# Antibody edits against a bacterial YCII-related protein

The surface this antibody Fv covers is mostly helical, mixing nonpolar side chains with charged and polar ones, and it extends onto nearby strand and loop residues. It belongs to a bacterial YCII-related domain-containing protein. However reasonable they look, all structures and binding effects here are computed, and none is measured.

Target sequence: MSICIDFFYFMKNDPDKIREVVPAHIAYWKNNNFEKYIGGPFADRSGGLISFEAMGLADATAIIEKDPFIVHGLIAEKWIKEWMPEK

Starting Fv: VH: EVQLVQSGAEVKKPGASVKVSCKASGYTFTVHIIHWVRQAPGQGLEWIGGILPYTGEAKYRQKFQGRVTMTADTSTSTVYMELSSLRSEDTAVYYCARETYIWEGNDFFLTIAVWGQGTLVTVSS VL: DVQVTQSPSSLSASVGDRVTITCRSSQSVKNSFGYNVLSWYLHKPGKAPQLLIYEASRRFSGVPDRFSGSGSGTDFTLTISSLQPEDFATYYCMQIEYEPITFGQGTKVEIK

This is the structural model for those sequences.
């Protein structure tokens, strides 16, 4: 059974590299059709929140580690948590 | 300075395959999606699919699923589109085009600004 | 899929005329930032499409100011304020907010 994952992150202060990588980051999450995906940046663009369903924490971590922001070393802090939303 | 240069025209028989190349220059190849769009004679523009070279993952319009394959070669900054089981209806000019984010301050706007020159593929018996 | 419908399919006009082309999408093409992910292209036979307008109303670099775009959500307009000889072409709107990417069927602008 799948679980709901929240990936909450803050970016390093590297605006030029971030601008270069933003297209790949957006494409990665949009093109892979991850189940129940909802994501976007914080209003001040300091980071973002991505929620999606995965087959477990290991599966979710593997998905998140392929994020171009992570691969290019652009994330300062992140949290990956199973979320149990109430109805 | 961003350029997309495509391979030359092809003439094919029904049932064959065609592989069109699109060589990119002037930008970081891996981080931008390359789309393929075609125009058959007397018809409008039709999206075929797109590939993100960073992951090598491609998405295709449903009508082409199973007949089209897109690949990227990062060592040569080249994207390929292969269309198999060709029919006369596949006669068209095929374009590669780069997804573009235009930055204005902290805002960015998605479009497609850079196109290859087009490759005519003719399928005739 | 998001359907994109242009009107008219063709028109005849003279040099100097004001030309208006409309584009309607089957659902809003506004992204989460409130921006309309809709572009307009000029296309001539044997040439690649040329970007004119992005984000519904923003003129691409090098595009003459006689070209303007307007609209939001589902209804969009391209206006050519004073048609020039080089403007006889087919015009397409395109949405890229949703996959599959879809184009309008085109509007052929012909010399009268």
């Amino acid at each position: 059974m799948s679980i709901c994952i929240d990936f909450f992150y803050f970016m390093k202060n590297d605006p030029d590299k971030i601008r270069e990588v933003v297209p790949a980051h957006i494409a990665y999450w949009k093109n892979n059709n991850f189940e129940k995906y909802i994501g976007g940046p914080f209003a001040d663009r300091s980071g973002g929140l991505i929620s999606f369903e995965a087959m477990g924490l290991a599966d979710a971590t593997a998905i998140i580690e392929k994020d171009p922001f992570i691969v290019h070393g652009l994330i300062a802090e992140k949290w990956i948590k199973e979320w149990m939303p109430e109805k | 300075e961003v350029q997309l240069v495509q391979s030359g025209a092809e003439v094919k028989k029904p049932g064959a395959s065609v592989k069109v190349s699109c060589k990119a220059s002037g930008y970081t190849f891996t981080v931008h999606i390359i789309h393929w769009v075609r125009q058959a004679p007397g018809q409008g523009l039709e999206w075929i699919g797109g590939i993100l070279p960073y992951t090598g993952e491609a998405k295709y319009r449903q009508k082409f699923q199973g007949r089209v394959t897109m690949t990227a070669d990062t060592s040569t900054s080249t994207v390929y589109m292969e269309l198999s089981s060709l029919r006369s209806e596949d006669t068209a000019v095929y374009y590669c085009a780069r997804e573009t984010y235009i930055w204005e301050g902290n805002d960015f706007f998605l479009t497609i600004a850079v196109w290859g020159q087009g490759t005519l593929v003719t399928v005739s018996s | 899929d998001v359907q994109v419908t242009q009107s008219p399919s063709s028109l005849s006009a003279s040099v100097g005329d004001r030309v208006t082309i409309t584009c309607r999408s089957s659902q809003s093409v506004k992204n989460s930032f409130g921006y309309n992910v809709l572009s307009w292209y000029l296309h001539k036979p044997g040439k690649a499409p040329q970007l004119l307008i992005y984000e519904a109303s923003r003129r691409f670099s090098g595009v003459p100011d006689r070209f303007s775009g307007s609209g939001s959500g589902t209804d969009f307009t391209l206006t050519i304020s004073s048609l020039q000889p080089e403007d006889f072409a087919t015009y397409y709107c395109m949405q890229i907010e949703y996959e599959p990417i879809t184009f309008g069927q085109g509007t052929k602008v012909e010399i009268k």

Binder residues carry HC for the heavy chain or LC for the light chain, and residues without a prefix are the target's. Numbering runs sequentially along each chain rather than by an antibody scheme. Each trial edits the baseline, the best design so far, and is compared with it.

## Trial 1: HC W103E

HC W103, in CDR-H3, lies against R19 and V22 on the target's helical face. Can a glutamate, opposite in charge to R19, take its place?

Predicted affinity falls, and the tryptophan stays. The variant has no reliable pose, but glutamate would plausibly cover V22 and the arginine's hydrocarbon stem poorly.

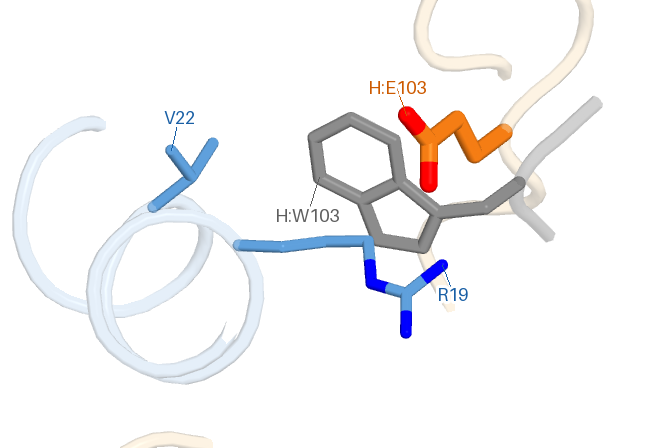
HC W103E beside R19 and V22, with the old side chain gray, the new one orange and target residues blue. These views use one predicted model apiece and draw its polar contacts as dashes; some don't hold up in repeat predictions, and the text doesn't count them.

## Trial 2: HC K59H

HC K59, in CDR-H2, rests against N31. What happens when histidine replaces it?

The variant is predicted to bind more weakly and is set aside. Its placement is uncertain, so the loss of lysine's reach and charge is only a possible cause.

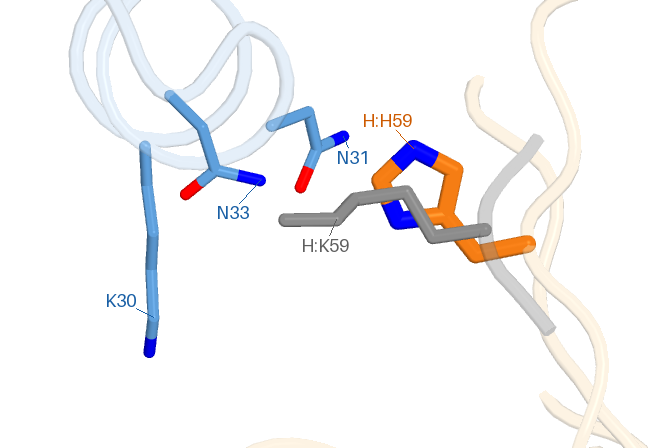
HC K59H with target K30, N31 and N33.

## Trial 3: HC W103F

Phenylalanine keeps an aromatic ring where HC W103 meets R19 and V22. How does the smaller ring fare?

It comes out behind in the prediction, without a dependable pose. Since glutamate also trails, tryptophan's broad surface may matter more than aromatic character alone. The baseline stands.

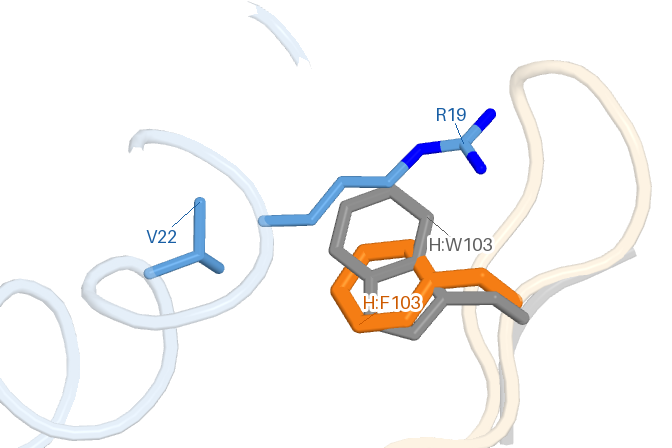
HC W103F with target R19 and V22.

## Trial 4: HC F108E

HC F108, in CDR-H3, touches the nonpolar V22 and I26. What does a charged glutamate do here?

Predicted affinity is about the same, and the edit is not kept. No trustworthy pose explains this, though it hints that the ring contributes little.

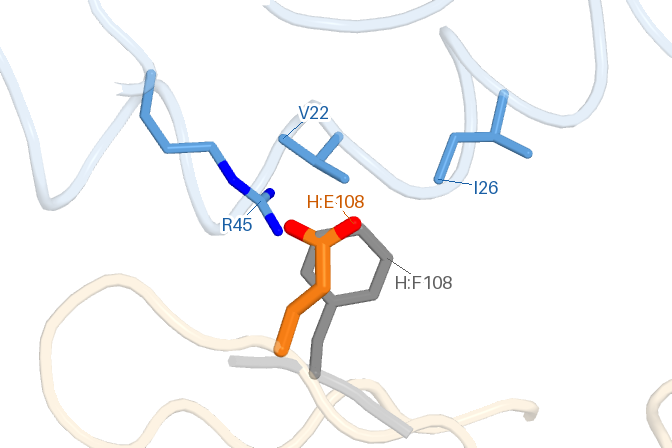
HC F108E near target V22, I26 and R45.

## Trial 5: HC L52Y

HC L52, in CDR-H2, sits against the small helical residue A27. How does tyrosine compare?

By the model, the variant is less likely to bind, so leucine remains. The pose is unresolved, but a longer side chain with a polar tip may be hard to fit so near the helix.

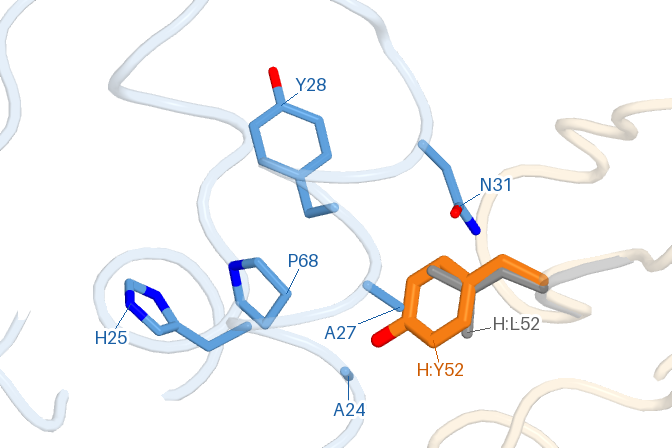
HC L52Y, overlaid on the earlier design's pose, with target A24, A27, Y28 and N31.

## Trial 6: HC V31H

HC V31, in CDR-H1, touches A24, and their backbones share a hydrogen bond. What follows from putting histidine here?

Predicted affinity rises sharply, and HC V31H enters the baseline. Histidine preserves the contacts with A24 and also reaches E20, a helical turn away. Elsewhere, HC E57 gains a backbone hydrogen bond to N31, HC K59 bonds to the backbone of K30, and HC E99 forms a salt bridge with K30, while HC Y54 leaves V71. The larger, polar ring may help seat the whole heavy chain along the helix.

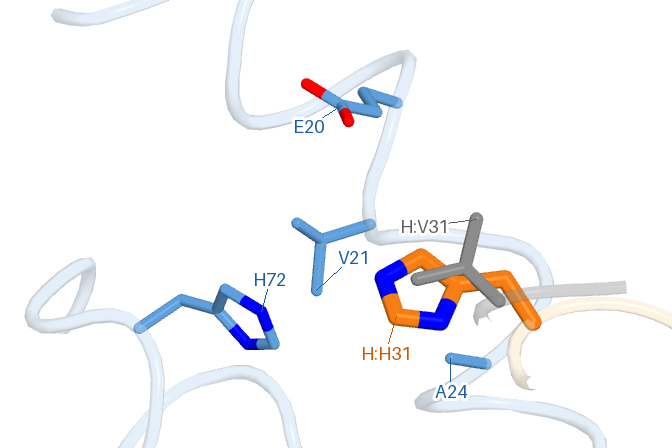
HC V31H among target E20, V21, A24 and H72.

## Trial 7: HC Y54V

HC Y54, in CDR-H2, now lies against Y28 and P68 and hydrogen-bonds to the backbone of K66. Can valine fill this role?

The variant is predicted to bind far more weakly and is dropped. It cannot be placed reliably, but valine lacks both the ring and the hydroxyl that probably anchor this loop.

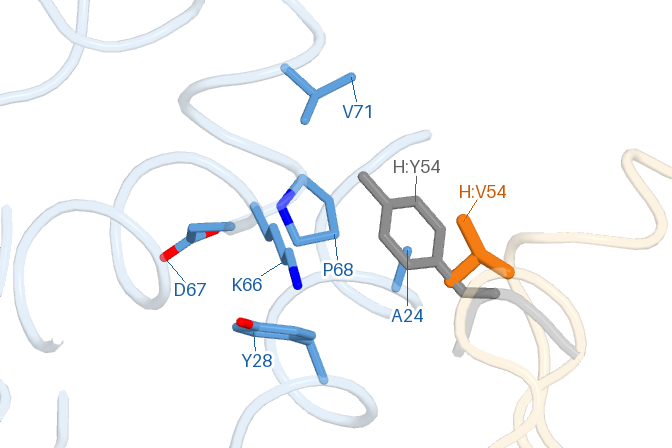
HC Y54V with target Y28, K66, P68 and V71.

## Trial 8: HC E57T and HC F108P

HC E57, in CDR-H2, bonds through its backbone to N31, while HC F108 touches V22, I26 and R45. What if they become threonine and proline, respectively?

The pair comes out ahead in the prediction, and both edits carry forward. HC T57 keeps the backbone bond, and HC P108 touches only R45. No new contact explains the gain. Proline might stiffen CDR-H3 in a useful shape, but neither edit is tested alone, so neither can take the credit.

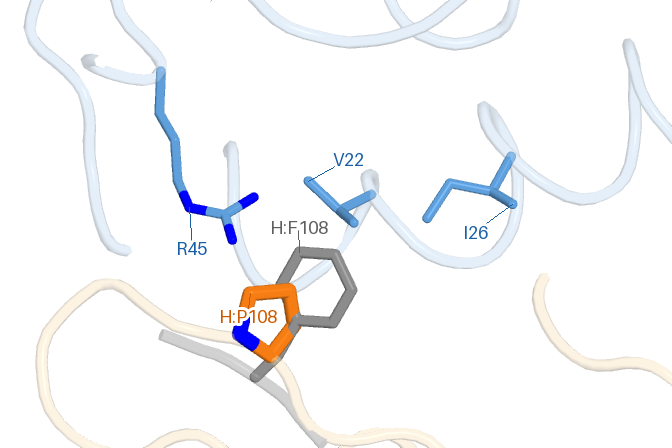
HC F108P with target V22, I26 and R45.

## Trial 9: HC T55D

HC T55, in CDR-H2, leans on Y28. How does the complex respond to aspartate?

The edit is predicted to stabilize the complex and joins the baseline. HC D55 trades the Y28 contact for a hydrogen bond to N32. HC T57 also settles against N31, and HC T28 bonds to E20. A carboxylate readily accepts a hydrogen bond from asparagine's amide, which may hold the loop in position.

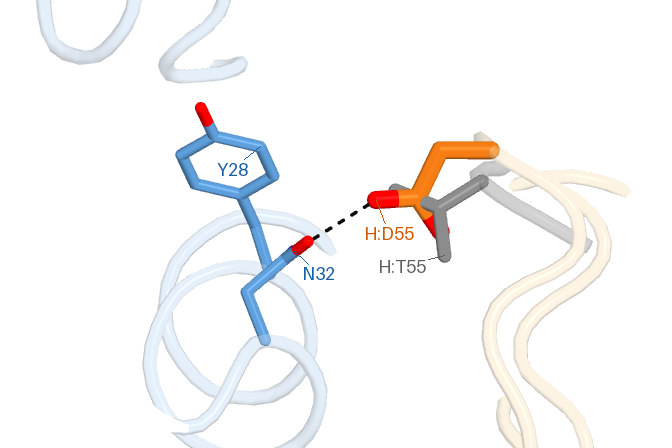
HC T55D beside target Y28 and N32.

## Trial 10: HC Y54L and HC T57R

HC Y54 engages Y28, P68 and the K66 backbone, and HC T57 engages N31. What comes of leucine at the first position and arginine at the second?

Predicted affinity falls steeply, and neither edit is kept. HC L54 only grazes A24 and P68. HC R57 shifts to N32, touching it and forming a hydrogen bond, while LC F33 in CDR-L1 loses A43 and R45. Trial 7 makes the missing tyrosine a likely cause, although arginine's share cannot be separated.

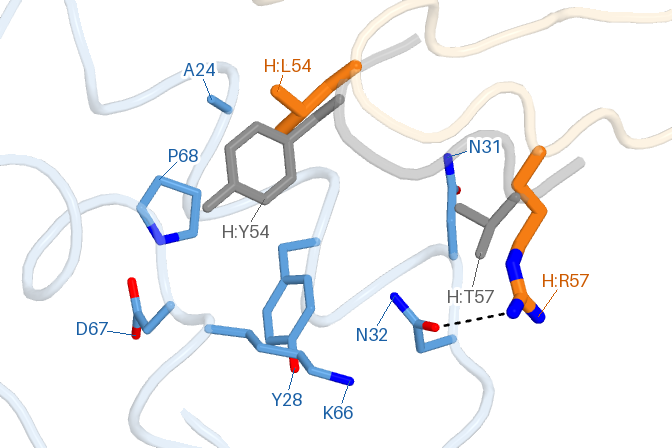
HC Y54L and HC T57R with target A24, Y28, N31, N32, K66 and P68.

## Trial 11: HC L52F

HC L52 now contacts both A27 and Y28. What difference does phenylalanine make?

The prediction is essentially level, so leucine stays. The ring keeps those contacts and adds A24. Bulk alone seems tolerable, which suggests the hydroxyl as tyrosine's difficulty in trial 5, though that trial uses a different baseline.

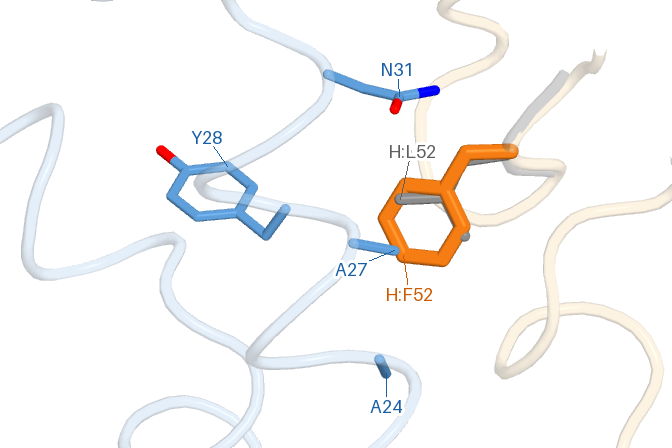
HC L52F among target A24, A27, Y28 and N31.

## Trial 12: HC N106E

HC N106, in CDR-H3, hydrogen-bonds to R19 and, through its backbone, to R45. How does glutamate fare near these arginines?

Predicted affinity hardly moves, and asparagine is retained. HC E106 merely brushes the arginines and forms no salt bridge. General charge attraction may offset the lost hydrogen bonds, or those bonds may be worth little.

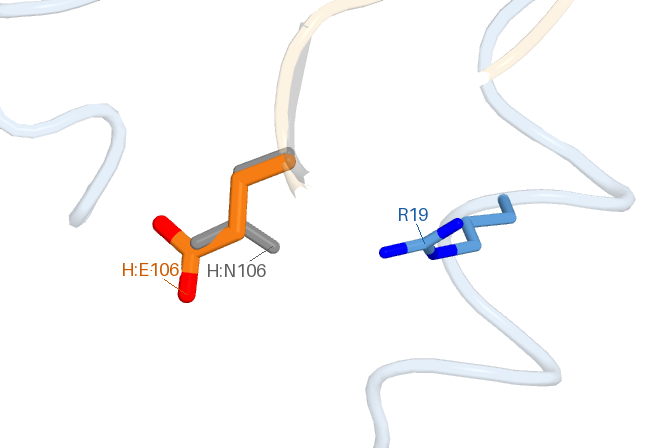
HC N106E beside target R19.

## Trial 13: LC E99I

LC E99, in CDR-L3, makes only glancing contact with K30. What is the effect of a nonpolar isoleucine?

By the model, the variant is about as likely to bind, and the baseline holds. LC I99 has no lasting contact with the target, and HC N106 loses its backbone bond to R45. This light-chain position appears peripheral.

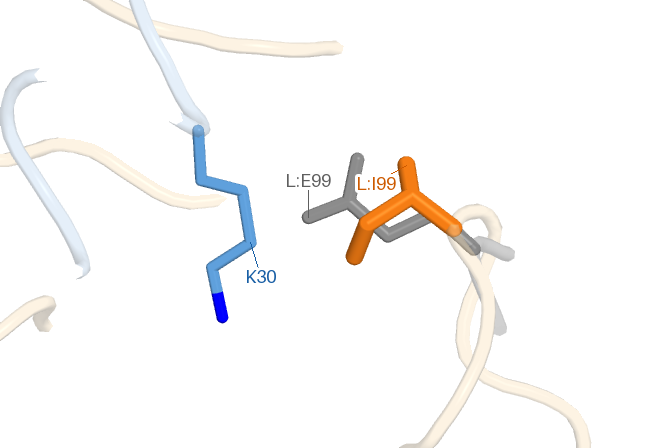
LC E99I near target K30.

## Trial 14: HC T57Y and HC W103D

HC T57 touches N31 and bonds to it through the backbone, while HC W103 covers R19 and V22. What happens with tyrosine and aspartate in their respective places?

The pair is predicted to destabilize the complex and is discarded. HC Y57 keeps the N31 contacts and adds N32, and HC D103 forms a salt bridge with R19 but leaves V22. HC I33, HC L52 and HC K59 gain contacts with N31, whereas HC T28 and HC H31 lose E20, and the backbone bond to A24 disappears.

The binder seems to tilt toward N31 at the expense of CDR-H1. Losing tryptophan is a plausible cause, given trials 1 and 3, but tyrosine may contribute.

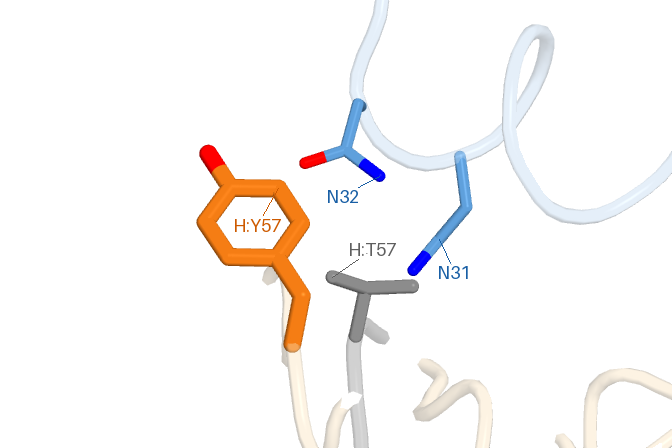
HC T57Y with target N31 and N32.

## Trial 15: HC D55I

HC D55 hydrogen-bonds to N32, close to the aromatic Y28. How does isoleucine suit this spot?

It comes out far behind in the prediction, so aspartate stays. HC I55 rests on Y28 and gives up the N32 bond. HC T57 also loses its hold on N31, and the salt bridge from HC E99 to K30 breaks. The aspartate probably supports a wider polar network.

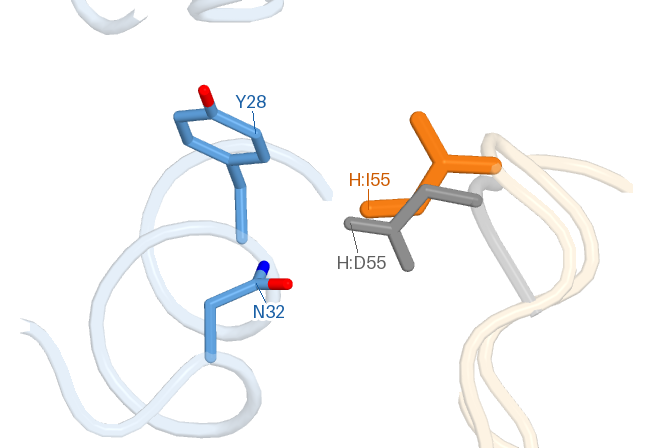
HC D55I beside target Y28 and N32.

## Trial 16: HC T57S

HC T57 lies against N31 and makes a backbone hydrogen bond to it. Does trimming a methyl group to give serine matter?

Predicted binding is much the same, and threonine remains. HC S57 preserves both interactions, although HC T28 loses its bond to E20. The methyl group appears dispensable.

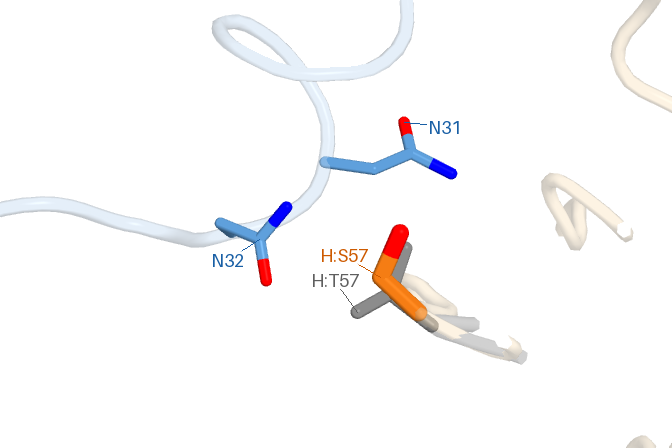
HC T57S with target N31 and N32.

## Trial 17: HC D55L

Leucine branches like aspartate but is nonpolar. What happens when it replaces HC D55, the partner of N32?

The variant is predicted to bind much more weakly, leaving the baseline unchanged. HC L55 touches Y28, HC Y54 exchanges Y28 for V71, and HC T57 loses N31. Threonine, isoleucine and leucine all contact Y28 here and all trail aspartate, suggesting that the N32 bond is worth more.

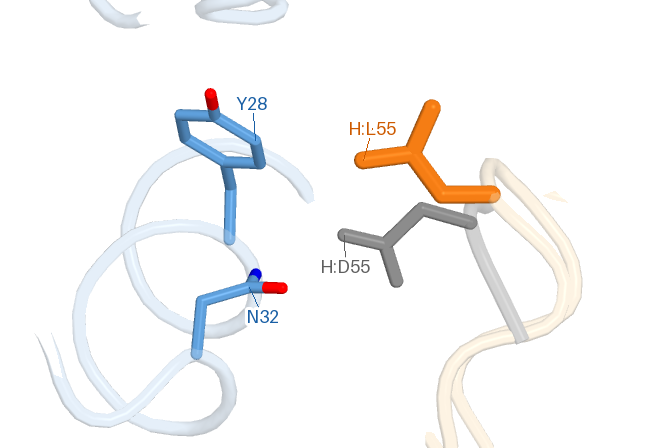
HC D55L beside target Y28 and N32.

## The resulting design

The best design overall is the baseline from trial 9, carrying HC V31H, HC T55D, HC E57T and HC F108P. It is predicted to bind far more tightly than the start, and its interface is modelled with confidence.

Final Fv: VH: EVQLVQSGAEVKKPGASVKVSCKASGYTFTHHIIHWVRQAPGQGLEWIGGILPYDGTAKYRQKFQGRVTMTADTSTSTVYMELSSLRSEDTAVYYCARETYIWEGNDPFLTIAVWGQGTLVTVSS VL: DVQVTQSPSSLSASVGDRVTITCRSSQSVKNSFGYNVLSWYLHKPGKAPQLLIYEASRRFSGVPDRFSGSGSGTDFTLTISSLQPEDFATYYCMQIEYEPITFGQGTKVEIK

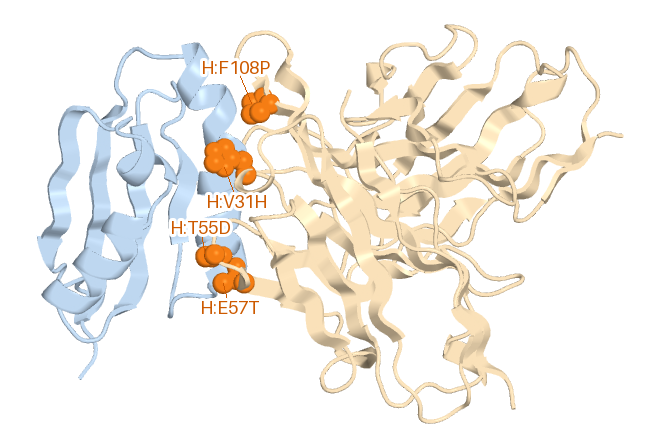
The whole final complex, with the target pale blue, the binder pale orange and side chains that differ from the start as orange spheres.

## What this target wants from a binder

The predictions favor a heavy chain spread along the helical face, with rings at key positions: histidine at HC 31 against E20 and A24, tyrosine at HC 54 against Y28, P68 and the K66 backbone, and tryptophan at HC 103 over R19 and V22. Around K30, N31 and N32 they favor polar partners, above all aspartate at HC 55, accompanied by HC K59, HC E99 and the backbone of HC 57.

Threonine or serine serves at HC 57, and leucine or phenylalanine at HC 52. HC 108 seems not to need an aromatic ring, though proline's predicted benefit is seen only together with HC E57T. HC 106 and LC 99 tolerate the replacements tried.

The predictions argue against isoleucine or leucine at HC 55, aliphatic side chains at HC 54, smaller or acidic ones at HC 103, tyrosine at HC 52 and histidine at HC 59. An added contact, even a salt bridge, is best weighed against what the rest of the modelled interface gives up.